The target was a bacterial ABC transporter domain-containing protein.

Target sequence: MALNTKRRGNEPLFNMTVKENIMLDDEFTQEEFMKAVKKAKVDKFIGLLDEGYDTVVGERGSKLSDGQRQRVAIARALIRKPKILILDEATSGVDSQTEEEIFDELKEYEMTLIIISHRLSTIRKADKVILLKDGEIRGEGAHEELLKNSPIYREIIESQLVV

Starting minibinder sequence: MSNYRVVIVYDGDGSWRVYADDDGDILRLYPLDEEDSERAKAIAKGLRVVAEDLDYDFKYNPEKFTIRIRER

Predicted structure:
């Protein structure tokens, strides 16, 4: 049966190596591979793994930390040079400095980057912020504009700073 | 500008996901149960705003949990 002969990039990690999880059923040059893993900061933790990129990650990547799985998934997407990339809490297991570095590196790609996040460091850098609350759009605009003009937005942002 | 960064600030829980366009810009929204369906509906509203900003076509099929965003 060949219904799903090709694996897809928005699925969980497979019980395969780190490298295989990034490349899947496709072929990429070493240069393309290394660019993607560097941009996703996979290169920052790969040396902690006994077999490096050849490390088998277990079912759904169970042998990696949440932040390591997230970075592998980002590299998987980036290597394909997408026009639209959506990161839905995809750096929640990564510290805020590493998240900022990943998002700064993503400036180099010609793509639309859509991030579902509540971290101030990410929000401040967006071209547009869309505030969803109670299933509805409550505001949209640049961070500074919303900070000035939206009491709901200020409340959410200030609750993050009080933590 | 070819580089457009949008942050959707969402106040609900969810599992992390990475989506990229595939074979004509079809995106699959998670999840399939009622609780996760409300998150998917909310995020779809934000994605429609982004599609409008890009002057792209937008289609949301809630029965299949798919979104299509394509250049016109």
């Amino acid at each position: 049966m060949a219904l799903n002969t090709k694996r897809r990039g928005n699925e969980p990690l497979f019980n395969m190596t780190v490298k295989e999880n990034i490349m899947l059923d496709d072929e990429f040059t070493q240069e393309e591979f290394m660019k993607a893993v560097k941009k996703a900061k996979v290169d920052k933790f790969i040396g902690l793994l006994d077999e490096g990129y050849d490390t088998v990650v277990g079912e759904r990547g169970s042998k990696l930390s949440d932040g390591q799985r997230q970075r592998v998934a980002i590299a998987r997407a980036l290597i394909r040079k997408p026009k639209i990339l959506i990161l839905d809490e995809a750096t929640s297991g990564v510290d805020s400095q590493t998240e900022e570095e990943i998002f700064d590196e993503l400036k180099e790609y010609e793509m639309t980057l859509i991030i579902i996040s509540h971290r101030l460091s990410t929000i401040r850098k967006a071209d547009k912020v869309i505030l969803l609350k109670d299933g509805e759009i409550r505001g949209e605009g640049a961070h500074e504009e919303l900070l000035k003009n939206s009491p709901i937005y200020r409340e959410i942002i200030e609750s993050q700073l009080v933590v | 500008m070819s580089n457009y960064r949008v942050v959707i600030v969402y106040d609900g829980d969810g599992s992390w996901r990475v989506y990229a366009d595939d074979d004509g810009d079809i995106l699959r929204l998670y999840p399939l149960d009622e609780e996760d369906s409300e998150r998917a509906k909310a995020i779809a509203k934000g994605l429609r705003v982004v599609a409008e900003d890009l002057d792209y076509d937008f289609k949301y099929n809630p029965e299949k949990f798919t979104i299509r965003i394509r250049e016109r």

All structures and outcomes described here were computed from models of the binding interface rather than measured.

Benchmarked against the starting design, which served as the initial parent, the V49->A variant ranked far lower for predicted binding. In the binder's first helix, V49 had rested against target I130, whereas alanine only grazed target I130, I137 and E140. The smaller side chain probably left this hydrophobic patch poorly covered.

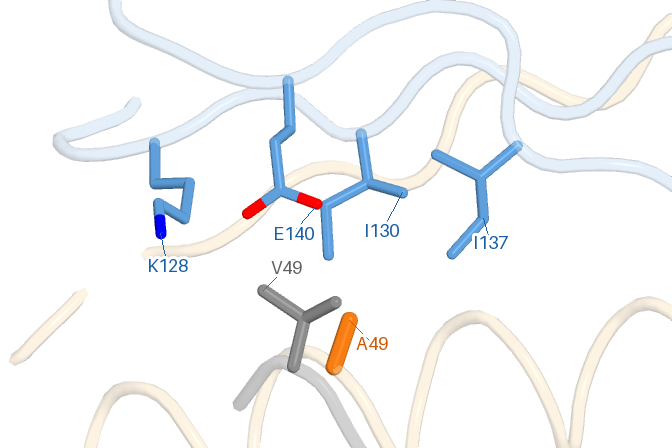
V49->A beside target K128, I130, I137 and E140, with the old side chain in gray, the new one in orange and target residues in blue. Only one of the repeated predictions is pictured each time, with dashes for its possible hydrogen bonds; the text goes by what most predictions agree on, which may be fewer bonds.

The modeled complex suggested that K45->Y loosened binding relative to the parent. This helix lysine had formed a salt bridge with target E136 and a hydrogen bond to the backbone of target G135. Tyrosine lay against target E136 and I137 but made neither bond, suggesting that packing could not replace the charged amino group.

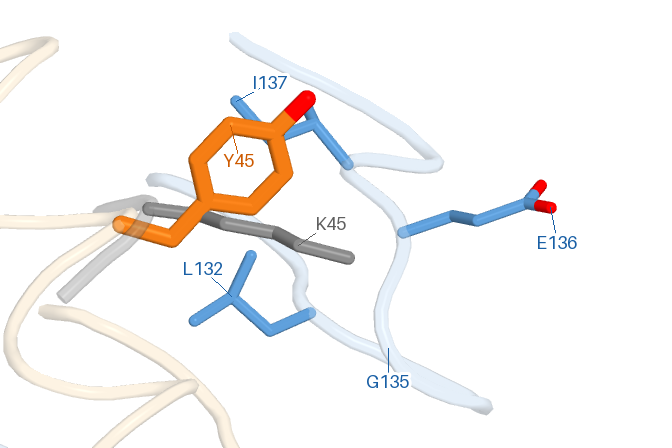
K45->Y beside target L132, G135, E136 and I137.

Predicted binding by the V7->H/G46->L variant trailed far behind that of the parent. On the binder's first strand, V7 had nestled among target T122, I123 and A126, while G46 in the helix lay just within reach of target I130. The variant could not be placed reliably. A polar ring among nonpolar neighbors or added bulk under the helix might have been responsible, but the mutations were not tested separately.

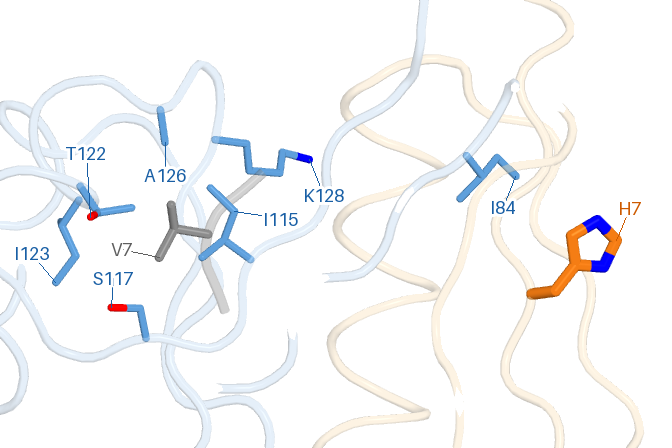
V7->H overlaid on the parent's pose, near target I115, T122, I123 and A126.

The R17->L variant was expected to bind much less tightly than the parent. Binder loop residue R17 had shared a backbone hydrogen bond with target D88, and with leucine no dependable binding arrangement emerged. Since leucine retains the same backbone groups, that contact did not explain the loss.

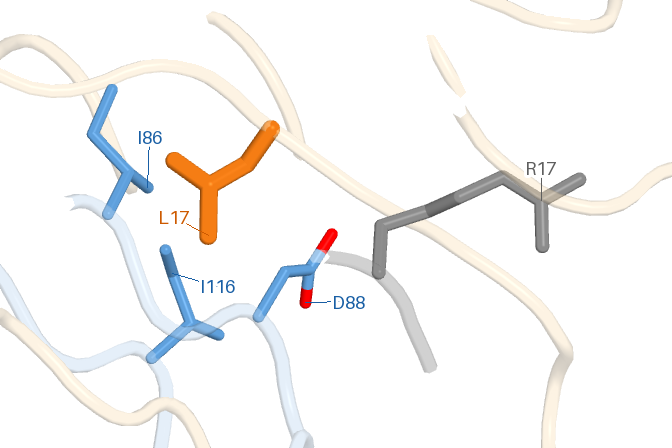
R17->L overlaid on the parent's pose, near target I86, D88 and I116.

Compared with the parent, the I43->R variant ranked far lower for predicted binding. I43, in the binder's helix, had only brushed target D88 and L132, yet its replacement left the binder's placement uncertain. A long, charged side chain may have been hard to accommodate there, even with an aspartate nearby.

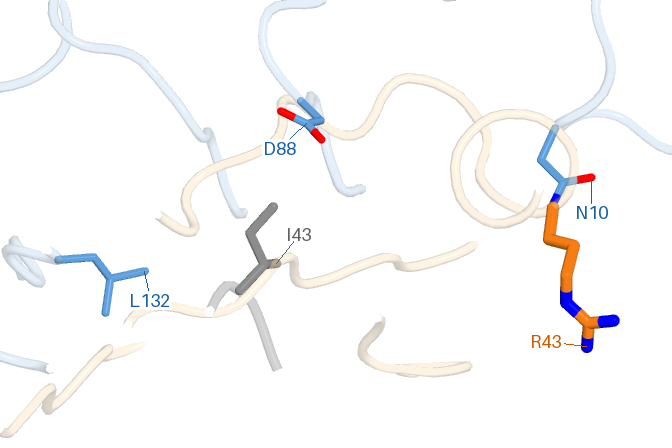
I43->R overlaid on the parent's pose, near target N10, D88 and L132.

Modeling suggested that A42->I left binding essentially unchanged from the parent. Both residues at this helix position sat against target G135, so the added bulk found no new partner. A hydrogen bond appeared between the backbone of binder Y10 and target H118 without evident benefit, and the mutation was not kept.

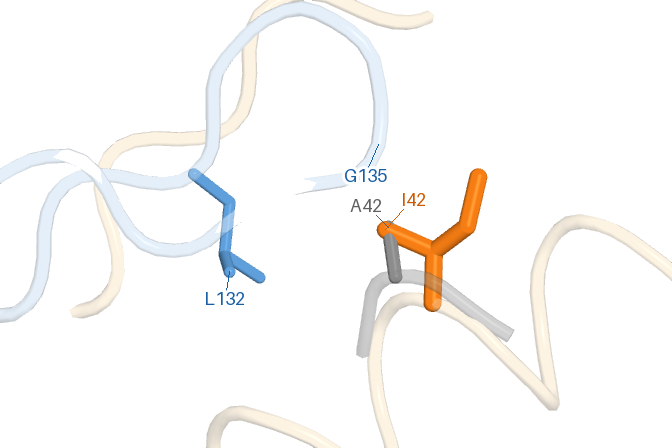
A42->I beside target L132 and G135.

Predicted binding by the R5->S variant surpassed that of the parent. On the first strand, arginine had placed its positive charge near target K107. Serine preserved the packing against target F103 and the backbone pairing with target D127 and K128, while adding hydrogen bonds to the backbone and side chain of D127. Relief of repulsion and the new bonds plausibly both helped, and this variant became the parent.

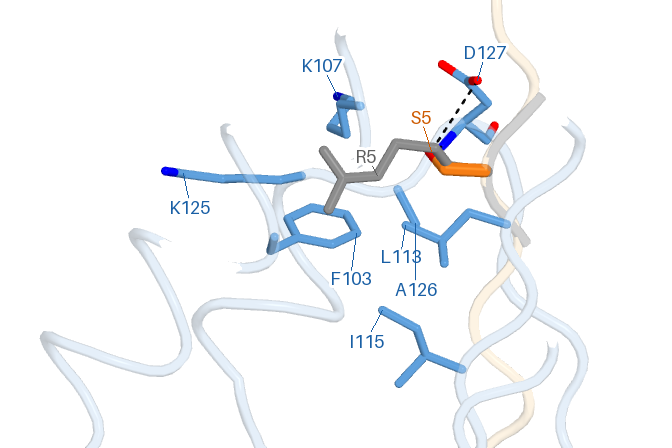
R5->S among target F103, K107, A126 and D127.

The Y4->M variant was expected to bind less tightly than this new parent. Binder Y4, at the start of the first strand, had paired with the backbone of target M111 and L113 and leaned on target D127. Methionine kept the L113 pairing, lost that with M111 and packed against target K128 instead. The rigid ring may have held the strand's end in place better than a flexible chain.

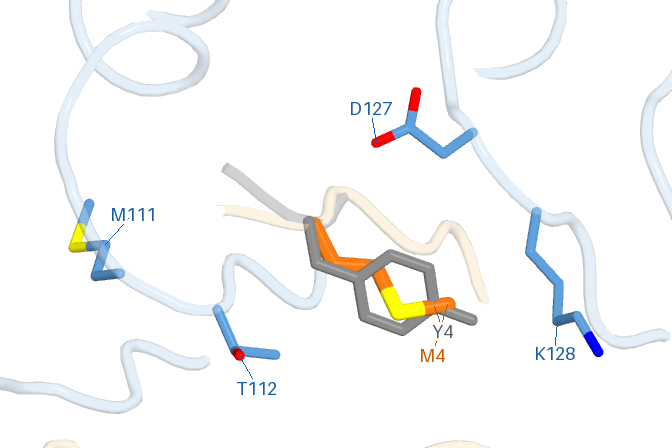
Y4->M beside target M111, T112, D127 and K128.

Set against the parent, the V49->I variant ranked about equally for predicted binding. Isoleucine extended the helix's packing from target I130 to I137 and E140, although binder D53 now lay near the like-charged target E140. Together with the alanine result, this suggested that valine already supplied enough bulk, and it was retained.

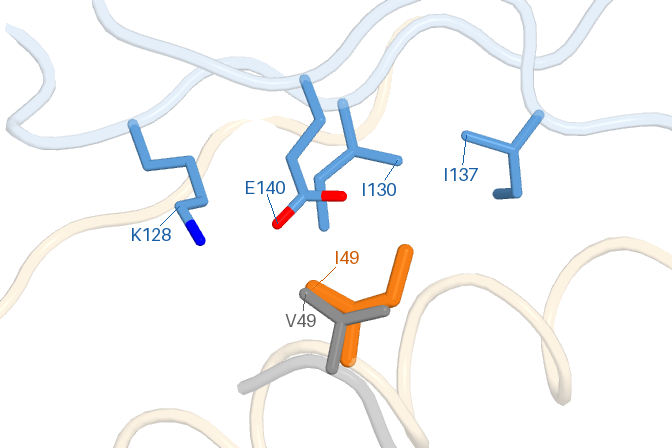
V49->I beside target K128, I130, I137 and E140.

The modeled complex indicated that N3->K made little difference to binding relative to the parent. This loop position exchanged hydrogen bonds to the backbone of target K107 and Y109 for packing against target E108 and E110, with a salt bridge to E108. The trade appeared roughly even, and the parent stood.

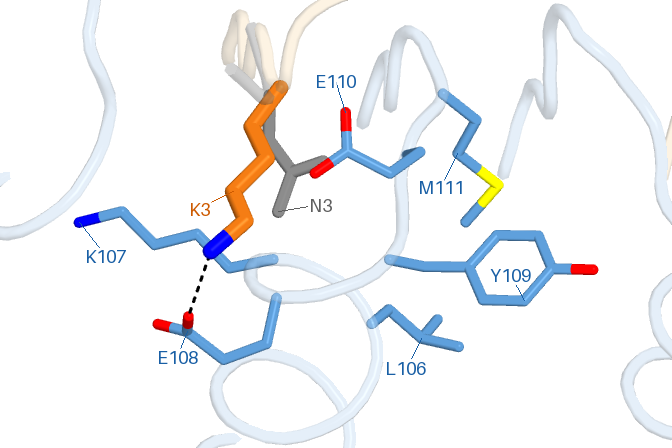
N3->K beside target K107, E108, Y109 and E110.

Computed binding by the R17->Y variant fell far short of the parent's. Tyrosine preserved the loop's backbone hydrogen bond with target D88, so the contacts offered no explanation. As with leucine, an uncharged replacement for this arginine was poorly tolerated.

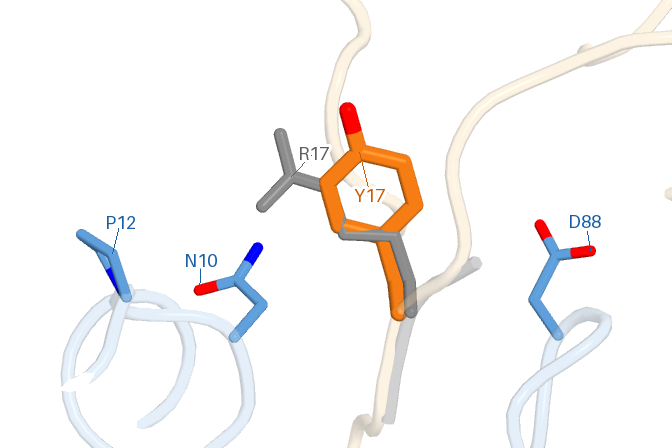
R17->Y near target N10, P12 and D88.

The Y19->E/E38->K variant was expected to bind more tightly than the parent. On the binder's second strand, Y19 had touched target N10 and I86 and paired with the I86 backbone. Glutamate made no lasting target contact, nor did either residue at helix position 38. Meanwhile, binder W16 moved from target D66, R69 and Q70 to target D88 and I116, and binder L27 met target L3. This rearrangement may have produced the gain, although neither mutation could be credited alone. Both were carried forward into the new parent.

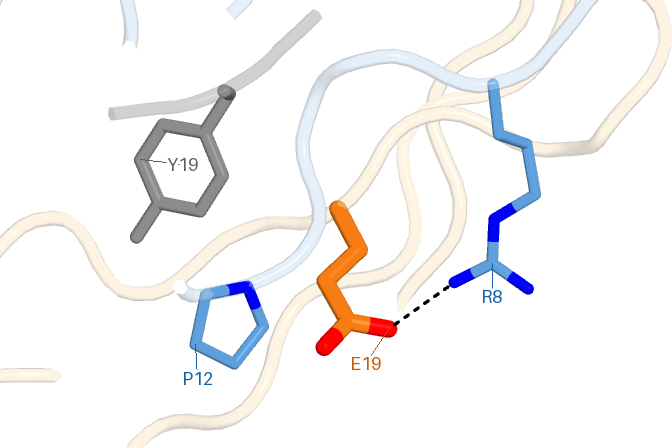
Y19->E near target R8 and P12, with the previous binder overlaid on the new pose.

Benchmarked against that parent, the G24->S/D25->N variant ranked far lower for predicted binding. In this binder loop, position 24 lost its backbone hydrogen bond with target N4, and position 25 went from skimming N4 to skimming target K83. The binder shifted, separating its W16 from target I116 and its L27 from target L3. The loop may have needed glycine's flexibility, though the lost negative charge could also have mattered.

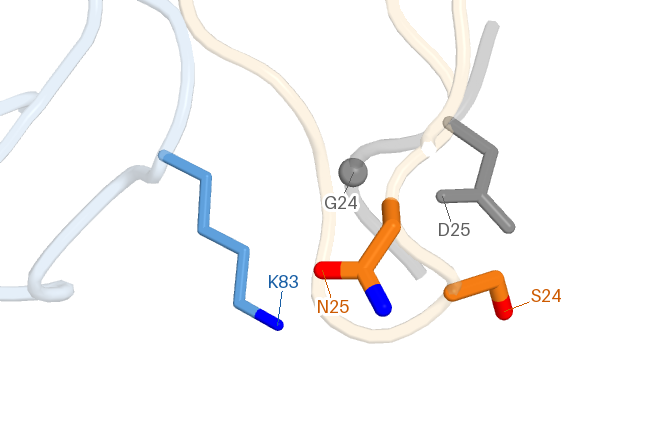
G24->S/D25->N near target K83, with the parent overlaid on the new pose.

The model suggested that Y10->H/W16->K greatly loosened binding compared with the parent. On the first strand, histidine preserved tyrosine's contacts with target H118 and L132. In the following loop, lysine replaced tryptophan's packing against target D88 and I116 with glancing contacts among polar residues, and the binder shifted. Loss of the broad indole surface was the likelier cause, although it was not isolated.

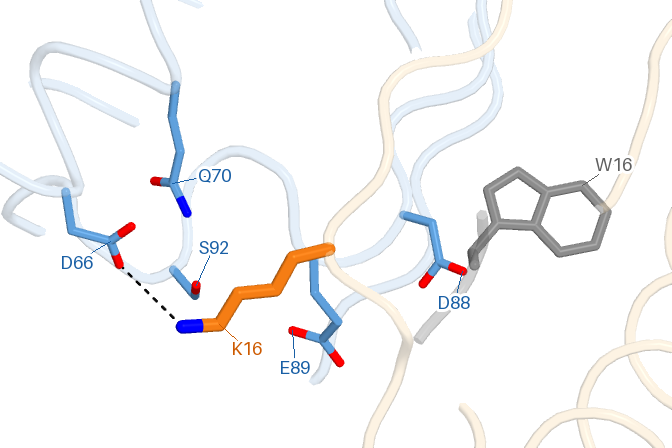
W16->K near target D66, Q70, D88, E89 and S92, with the parent overlaid on the new pose.

Predicted binding by the S5->D/V6->Y variant trailed that of the parent. On the first strand, aspartate gave up serine's hydrogen bonds with target D127 and set a like charge beside it. Tyrosine kept valine's backbone pairing, but its packing moved from target I130 toward target T112 and I114, and binder Y4 lost its bond to target M111. Repulsion, added bulk or both may have disturbed the strand.

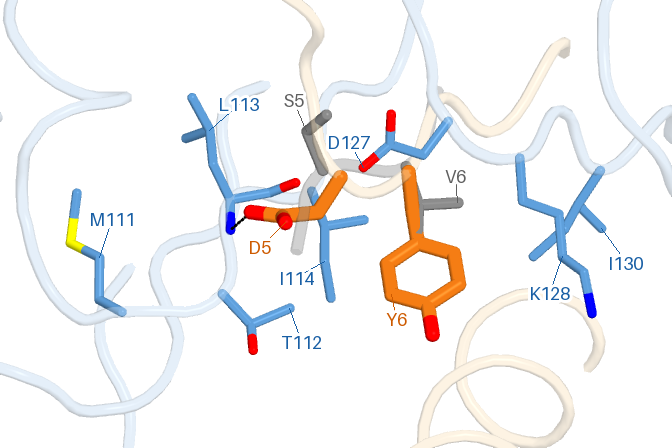
S5->D/V6->Y among target T112, I114, D127, K128 and I130.

The E19->L variant was expected to bind far less tightly than the parent. Unlike glutamate, leucine on the second strand packed against target N10, but binder W16 lost contact with target D88 and binder L54 with target I84. As with the original tyrosine, direct contact from this position may have come at the expense of a better fit elsewhere.

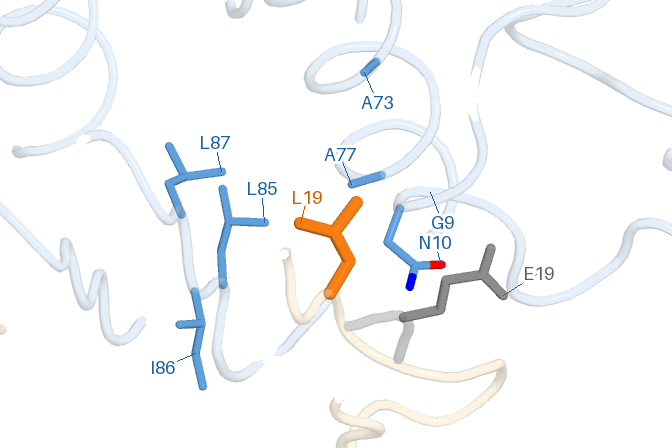
E19->L near target N10, L85, I86 and L87, with the parent overlaid on the new pose.

Relative to the parent, the G24->H/K45->M variant ranked far lower for predicted binding. Histidine exchanged the loop's backbone bond with target N4 for packing against target P82. In the helix, methionine lay along target G135, E136 and I137 without lysine's hydrogen bond or salt bridge. Both changes echoed earlier losses at these positions, so either could have contributed.

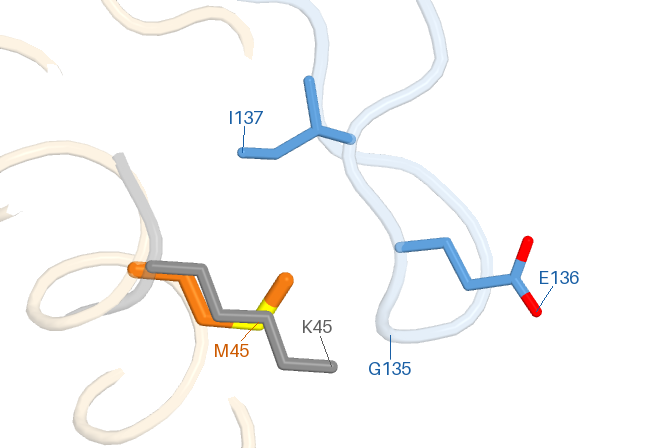
K45->M beside target G135, E136 and I137.

The modeled complex suggested that V7->W/K45->H sharply weakened binding versus the parent. Tryptophan kept valine's first-strand contacts and also reached target I115, but nearby binder V9 parted from target I123, possibly through crowding. In the helix, histidine retained only the packing against target I137. The effect of strand bulk could not be separated from the loss of lysine's polar bonds.

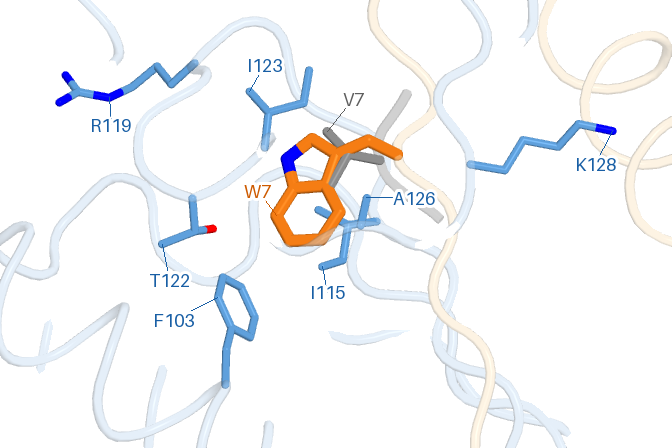
V7->W among target F103, I115, T122, I123 and A126.

Predicted binding by the V6->L variant lagged far behind that of the parent. Binder V6 had paired with the backbone of target L113 and I115 while resting against target K128 and I130, and with leucine no trustworthy complex was obtained. In keeping with the variant carrying tyrosine here, this strand position appeared to favor a compact, beta-branched residue.

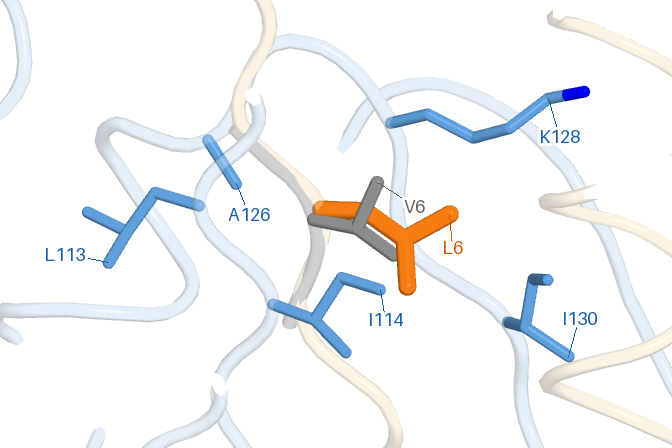
V6->L near target L113, I114, K128 and I130.

The best design overall was therefore R5->S/Y19->E/E38->K, which had a confidently modeled interface and ranked above the starting design for predicted binding.

Final sequence: MSNYSVVIVYDGDGSWRVEADDDGDILRLYPLDEEDSKRAKAIAKGLRVVAEDLDYDFKYNPEKFTIRIRER

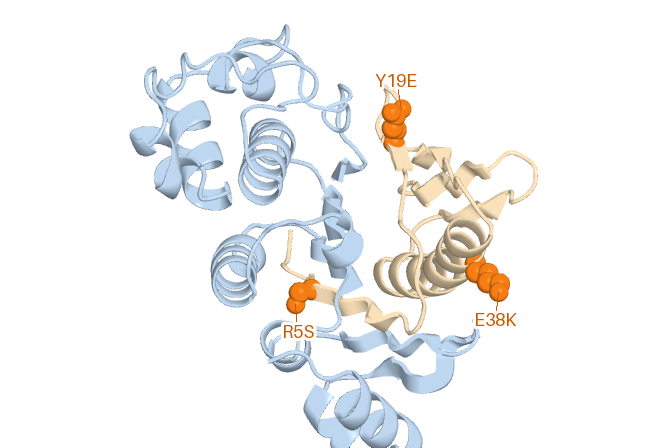
The final complex, with the target in pale blue, the binder in pale orange and the side chains of R5->S/Y19->E/E38->K as orange spheres.

Taken together, the predictions favored a binder whose first strand, residues 4 to 10, paired with target M111 to S117 on one side and target D127 to L132 on the other. Along this strand they preferred tyrosine to methionine at position 4, a small, neutral hydrogen-bonding residue at 5 between target K107 and D127, and compact valines at 6 and 7, although position 7 was changed only in double mutants. In the binder's helix, they favored lysine at 45 to engage target G135 and E136, and valine or isoleucine at 49 to cover target I130. The best design also kept W16 against target D88 and I116, along with binder R17, G24 and I43, and carried E19 with K38, a pair favored despite making no stable target contact.

The predictions argued against enlarging the strand's valines, placing a charge at binder position 5 or arginine at 43, shrinking V49, putting leucine at 19, or replacing R17 or K45. Extra packing alone brought no predicted gain, and variants that traded established hydrogen bonds for it generally fared worse.